The binding site on the Nudix hydrolase domain of Yersinia pestis GDP-mannose pyrophosphatase poses a problem of mixed chemistry. Its strands and helices present aliphatic and aromatic side chains, bordered by arginines, lysines and glutamates, so a binder has to cover a nonpolar surface while leaving the charged groups with water or a partner. Variants of a 66-residue minibinder with two helices were compared at this site, each made from the best sequence up to that point, called the working design.

Target sequence: DRGNGATILLYNRQQGTVVLIEQFRMPTYVNGNASGMLLEACAGLLDNDSPEACIRREAMEETGYQVDKVQKLFEAYMSPGGVTELVYFFAAEYHPDQKITDEVGVEDEVIEVVELPFHDALAMVADGRIKDGKTIML

Starting binder sequence: SISPEELSSAGALILLLGAVKVIFKKNEENGGKDEEPEPFTPADMREAMAIARRLMPAFLKAVANS

Modelled complex:
């Protein structure tokens, strides 16, 4: 239960866009992703926070957005690294004026914030391109 | 091929994309902007899961072919 986490997808209804992050992951680099970068949703471990408090902290730290209202979607068990953990899934509408900082990532994290059309994100999944955000086709 | 971390990350993102597609669809039906989103219902979850089930096999097949 100490390994439980939360994840969030930020979306903008007017623009039809979502916000993802591109983060260096040593296991992906070792397994053949040459950049080591992985395109993924904002996520983090609960530690001692409630799921909502956790995800607000992670969104600010990883994307720079201070989101207003987060919507809990559901919970699902995931098995990263062979250990099952419960993950809380959220969504939040974002607006450009909620971006407080462009400096993202804490300590030794390497993170890039990627805003893209929702349908492009769907296409990247279907095409297997989600592993490397630098090859995004528009 | 695909590492366990990449698979776990992709799975979470696929579920989220399914859910956000449902949210966008509900917004189109309501015609509203600046309105607070409706709560995510069990029916919404079932629809989001249906979308995710279609996306996951496509993703795995595409990765296997790359």
């Amino acid at each position: 239960d100490r390994g439980n986490g939360a994840t969030i997808l930020l979306y903008n209804r007017q623009q039809g866009t979502v916000v993802l992050i591109e983060q260096f992951r040593m296991p992906t680099y070792v397994n053949g992703n040459a950049s080591g970068m992985l395109l993924e949703a904002c996520a983090g471990l609960l530690d001692n926070d409630s799921p909502e408090a956790c995800i607000r902290r992670e969104a600010m730290e990883e994307t720079g957005y201070q989101v207003d209202k987060v919507q809990k979607l559901f919970e699902a068990y995931m098995s990263p690294g062979g250990v099952t953990e419960l993950v809380y899934f959220f969504a939040a509408e974002y607006h450009p004026d909620q971006k407080i900082t462009d400096e993202v990532g804490v300590e030794d994290e390497v993170i890039e914030v990627v805003e893209l059309p929702f349908h492009d994100a769907l296409a990247m999944v279907a095409d297997g391109r989600i592993k490397d955000g630098k090859t995004i086709m528009l | 091929s695909i590492s366990p971390e990449e698979l776990s990350s992709a799975g979470a993102l696929i579920l989220l994309l399914g859910a956000v597609k449902v949210i966008f669809k509900k917004n189109e039906e309501n015609g509203g902007k600046d309105e607070e989103p409706e709560p995510f219902t069990p029916a919404d979850m079932r629809e989001a899961m249906a979308i995710a089930r279609r996306l996951m096999p496509a993703f795995l097949k595409a990765v296997a072919n790359s």

All structures and outcomes described here were predicted by a structural model and remain unverified by experiment.

## Design 1: F59Y

Relative to the starting design, F59Y did not appreciably alter the predicted association with the target. In binder helix 2, F59 lay against target V125, G128 and I130. Tyrosine kept these contacts and added hydrogen bonds to the target backbone at I130 and D132, which may only have repaid the cost of taking its hydroxyl out of water. F59 was retained.

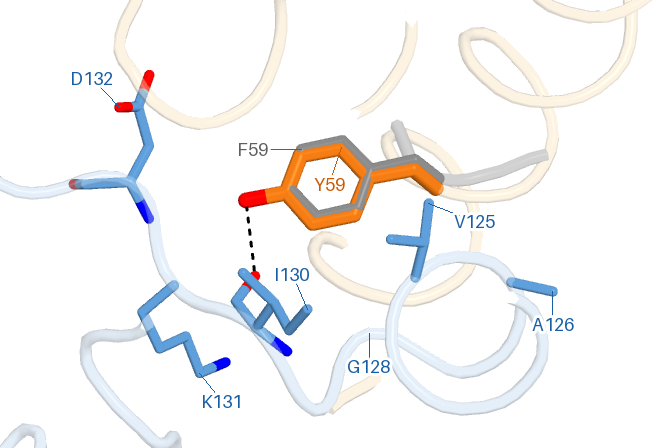
F59Y near target V125, G128, I130 and D132, with the old side chain in gray, the new one in orange and target residues in blue. Throughout, dashed lines are the polar contacts of just the one model drawn; some don't hold up in repeat predictions, and the text doesn't count them.

## Design 2: E36Y

E36Y, compared with the working design, was predicted to reduce affinity for the target. Binder loop residue E36 had formed a salt bridge with target K69. The variant adopted a different pose, in which the tyrosine met target R25 and L38 and hydrogen-bonded to E40. The lost charge pair may have helped to hold the original orientation, and E36 was kept.

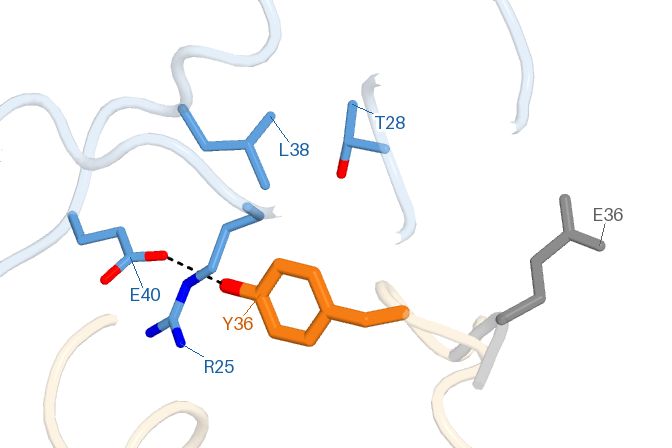
E36Y with target R25, T28, L38 and E40, the old binder superimposed on the new pose.

## Design 3: E5Y and S8R

Following E5Y and S8R, the modelled complex was about equally stable. Early in binder helix 1, E5 had paired with target R25 and touched P27, whereas Y5 lay along R25 and hydrogen-bonded to it and to target E40. Binder R8 kept the serine's contact with target P80, reached M78 and formed a salt bridge with E85. Gaining one charge pair may have offset losing another. Neither change was carried forward from this design.

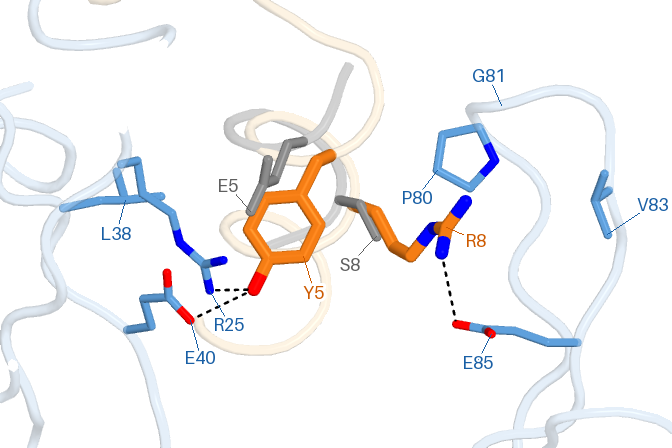
E5Y and S8R with target R25, L38, E40, P80 and E85.

## Design 4: I23M

Introducing I23M lowered predicted binding to the target. In binder helix 1, I23 rested against target Y11, and methionine kept that contact while extending to A91. The added reach did not explain the decline, although a flexible chain may cost more to order than a branched one. The change was dropped.

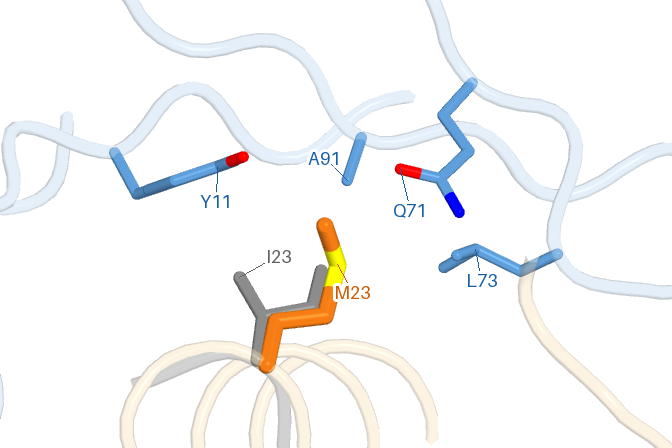
I23M with target Y11, Q71, L73 and A91.

## Design 5: L16N

Relative to the working design, L16N greatly weakened the predicted association. From the middle of binder helix 1, L16 had covered target strand residues T7, I8, L9 and F89. Asparagine hydrogen-bonded to T7 and still touched L9 and F89, but lost I8. That bond probably could not compensate for burying an amide in largely nonpolar surroundings, and L16 was retained.

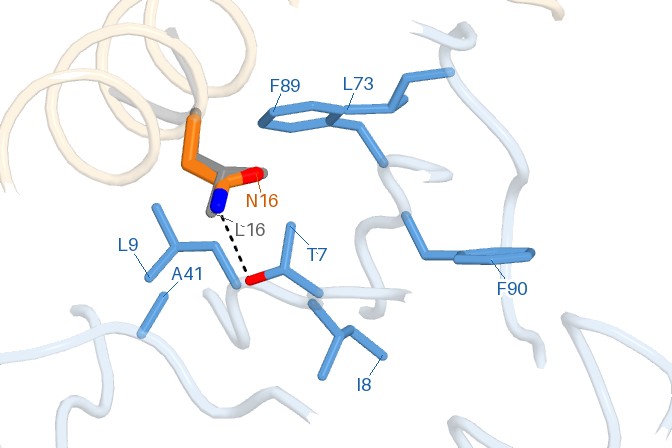
L16N with target T7, I8, L9 and F89.

## Design 6: N27Y and K33E

N27Y and K33E together were predicted to leave affinity close to that of the working design. Late in binder helix 1, Y27 remained against target R13 but lacked the hydrogen bond that asparagine had made to it. Binder loop position 33 had no persistent target contact with either charge. The separate effects were unresolved, and the pair was set aside.

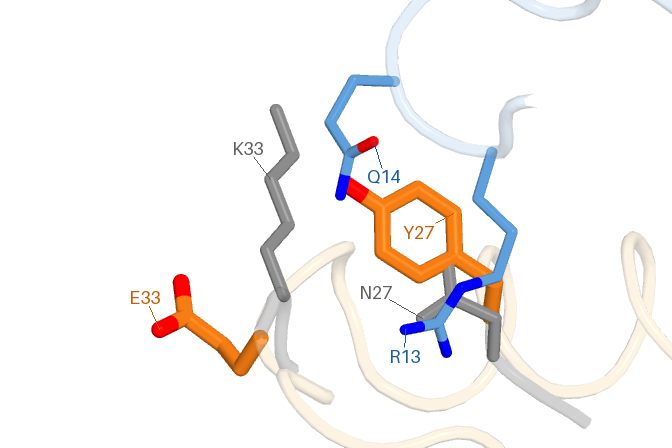
N27Y and K33E with target R13 and Q14.

## Design 7: L13F

Following L13F, the modelled complex was far less stable. In binder helix 1, L13 had fitted against target L20 and I130. Phenylalanine kept L20 but met E40, A41 and R129 in place of I130, while binder L17, one turn along, lost target L9 and F118. The ring was probably too bulky for the space and disturbed the seating of the helix. L13 was kept.

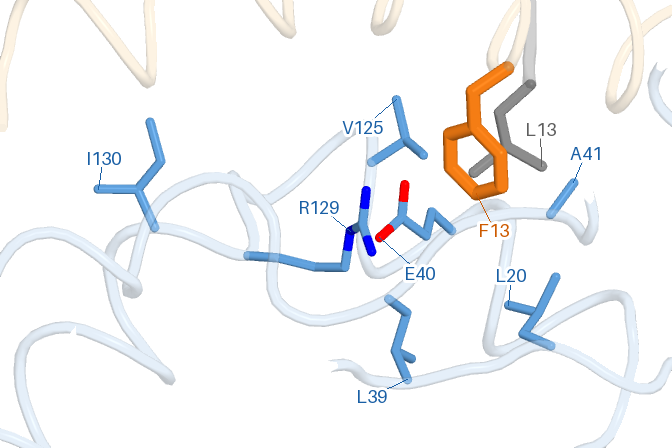
L13F with target L20, E40, A41, R129 and I130.

## Design 8: F59M

Introducing F59M lowered computed binding. Methionine touched target G133 instead of the V125, G128 and I130 patch, and neighbouring binder A62 lost target D127. Since tyrosine had been tolerated, an aromatic ring appeared to help seat this part of helix 2. The change was not adopted.

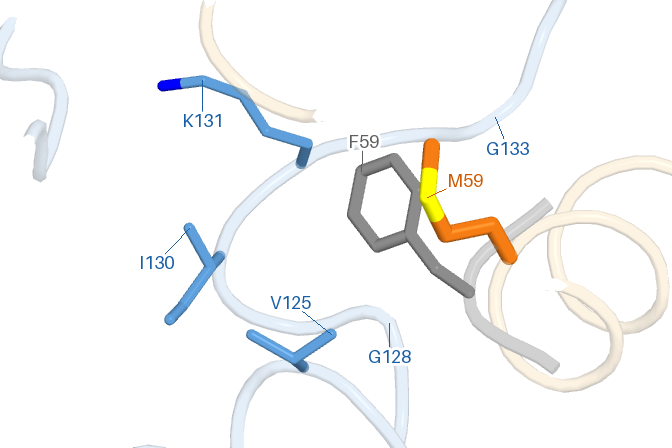
F59M with target V125, G128, I130 and G133.

## Design 9: G32D

Relative to the working design, G32D left the predicted association essentially unaltered. Neither glycine nor aspartate at this binder loop position made lasting contact with the target, so the added charge presumably stayed in water. G32 remained in place.

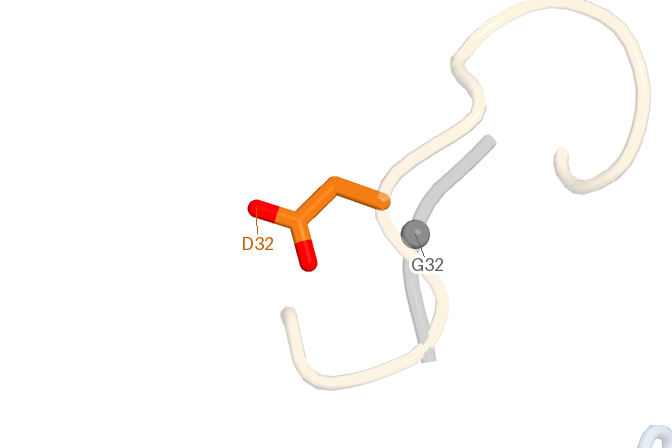
G32D, with no target residue close enough to be drawn.

## Design 10: S3N

S3N, compared with the working design, was predicted to roughly preserve affinity. Just ahead of binder helix 1, serine had only grazed target N31, and asparagine made a similarly marginal contact with target K134. Neither small polar side chain seemed to contribute much, and S3 was retained.

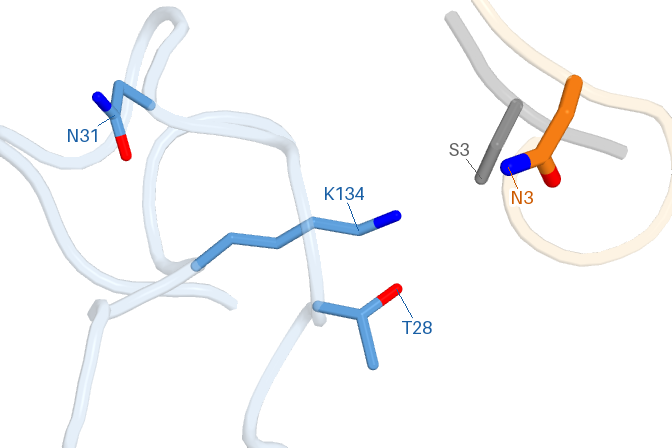
S3N with target T28, N31 and K134.

## Design 11: S8R

Following S8R alone, the modelled complex was more stable. The serine in binder helix 1 had touched target P80. Arginine kept that contact and was long enough to form a salt bridge with target E85, which apparently outweighed its closeness to the like charge of target R2. A new salt bridge between binder E6 and target K131 may also have contributed. This variant became the working design.

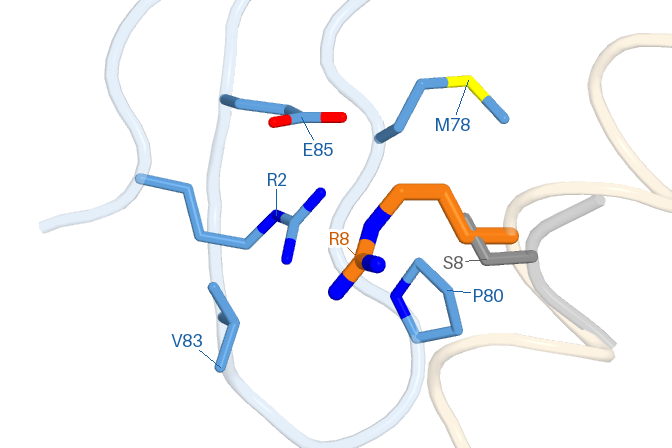
S8R with target R2, P80 and E85.

## Design 12: P39E

Introducing P39E left predicted binding about the same. Proline in the binder loop had only brushed target Q71, and glutamate found no consistent partner, as might be expected at the edge of an interface. The change was not carried forward.

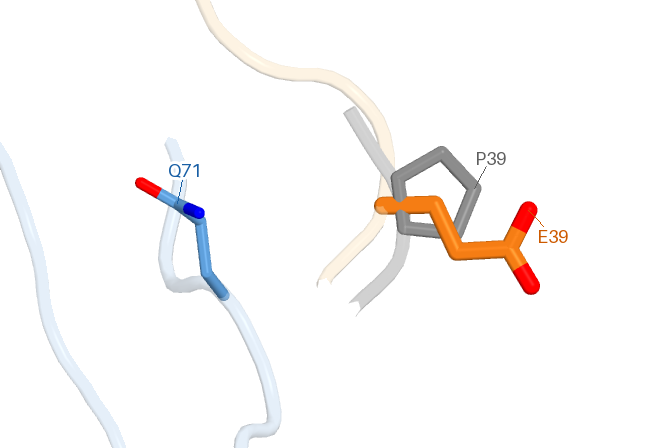
P39E with target Q71.

## Design 13: E5Y and A12M

Relative to the working design, E5Y with A12M strengthened the predicted association. Binder E5, which in this background only skimmed target P27, gave way to a tyrosine that lay against R25 and L38 and hydrogen-bonded to R25 and E40. Further along helix 1, binder A12 had touched only target F89, whereas methionine also reached T7 and V87.

This sequence differed from design 3 only by A12M, and design 3 had merely matched the start. The comparison pointed to methionine as the main source of the gain, probably because it filled nonpolar space that alanine left open over the target strands. Both changes entered the working design.

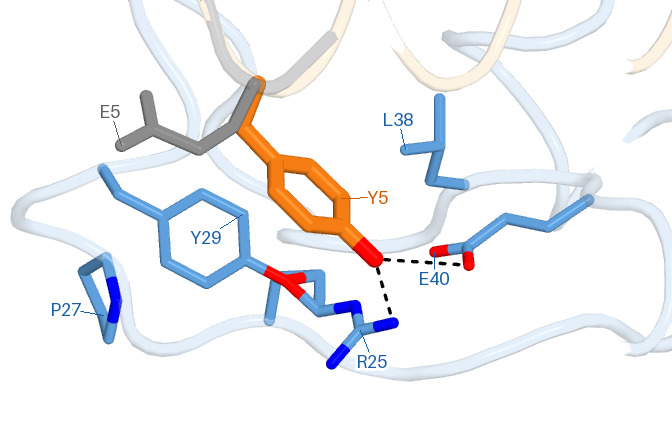
E5Y with target R25, P27, L38 and E40.

## Design 14: P4W

P4W, compared with the working design, was predicted to leave affinity much the same. At the start of binder helix 1, proline had scarcely reached target P80. Tryptophan covered target P80, G81 and V83 and hydrogen-bonded to the P80 backbone. Meanwhile, binder Y5 lost its hydrogen bond to target E40, and binder F24 lost target N12 and G16, which may have cancelled the local gain. P4 was kept.

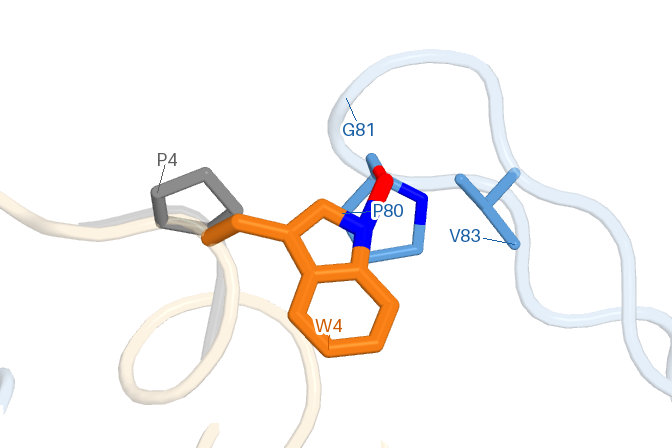
P4W with target P80, G81 and V83.

## Design 15: N27Y

Following N27Y alone, the modelled complex was slightly more stable. In the working design, binder N27 touched target R13 without the hydrogen bond seen at the start. Tyrosine kept the contact, and binder I23 also reached R13, although binder F40 lost target F74. An aromatic ring can lie favorably against arginine, and here, unlike in design 6, no hydrogen bond was given up for it. The contacts supported this explanation only weakly. The change was carried forward.

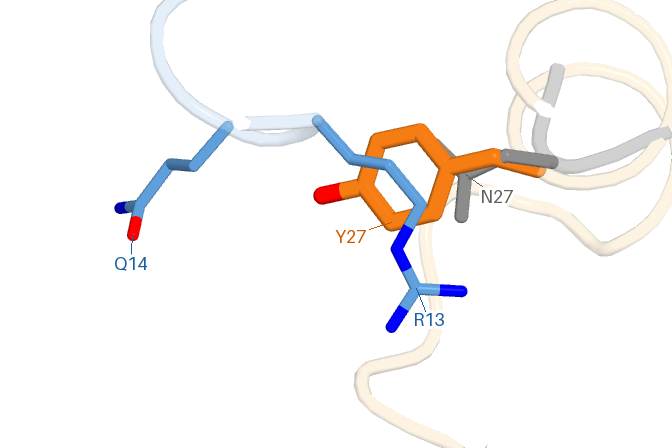
N27Y with target R13 and Q14.

## Final design and preferences of the site

The best design overall was design 15, which combined E5Y, S8R, A12M and N27Y. It was predicted to bind far better than the starting design, and its interface was modelled with confidence.

Final binder sequence: SISPYELRSAGMLILLLGAVKVIFKKYEENGGKDEEPEPFTPADMREAMAIARRLMPAFLKAVANS

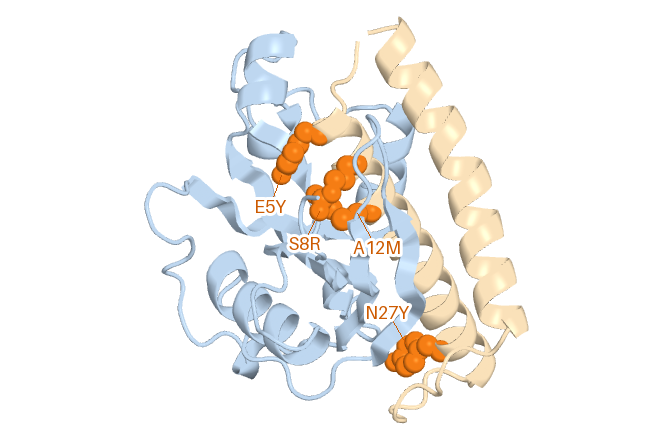
The whole final complex, with the target in pale blue, the binder in pale orange and the side chains that differ from the start as orange spheres.

The predictions favored a closely fitted nonpolar face on binder helix 1: methionine at position 12 against target T7, V87 and F89, leucine at 13 against target L20, leucine at 16 over the target strands, and isoleucine at 23 beside target Y11. Binder L17, V20 and F24 extended this face around target F118 but were never varied. On helix 2, position 59 was best served by an aromatic ring against target V125, G128 and I130.

At the rim, the predictions favored binder R8 opposite target E85, binder E36 opposite target K69 and, slightly, binder Y27 against target R13. Binder Y5 was accommodated beside target R25 without a demonstrated benefit of its own, and the changes tried at binder positions 3, 4, 32 and 39 made little difference. The models argued against a polar side chain at 16, a bulky ring at 13, methionine at 23 or 59, and trading the acid at 36 for tyrosine.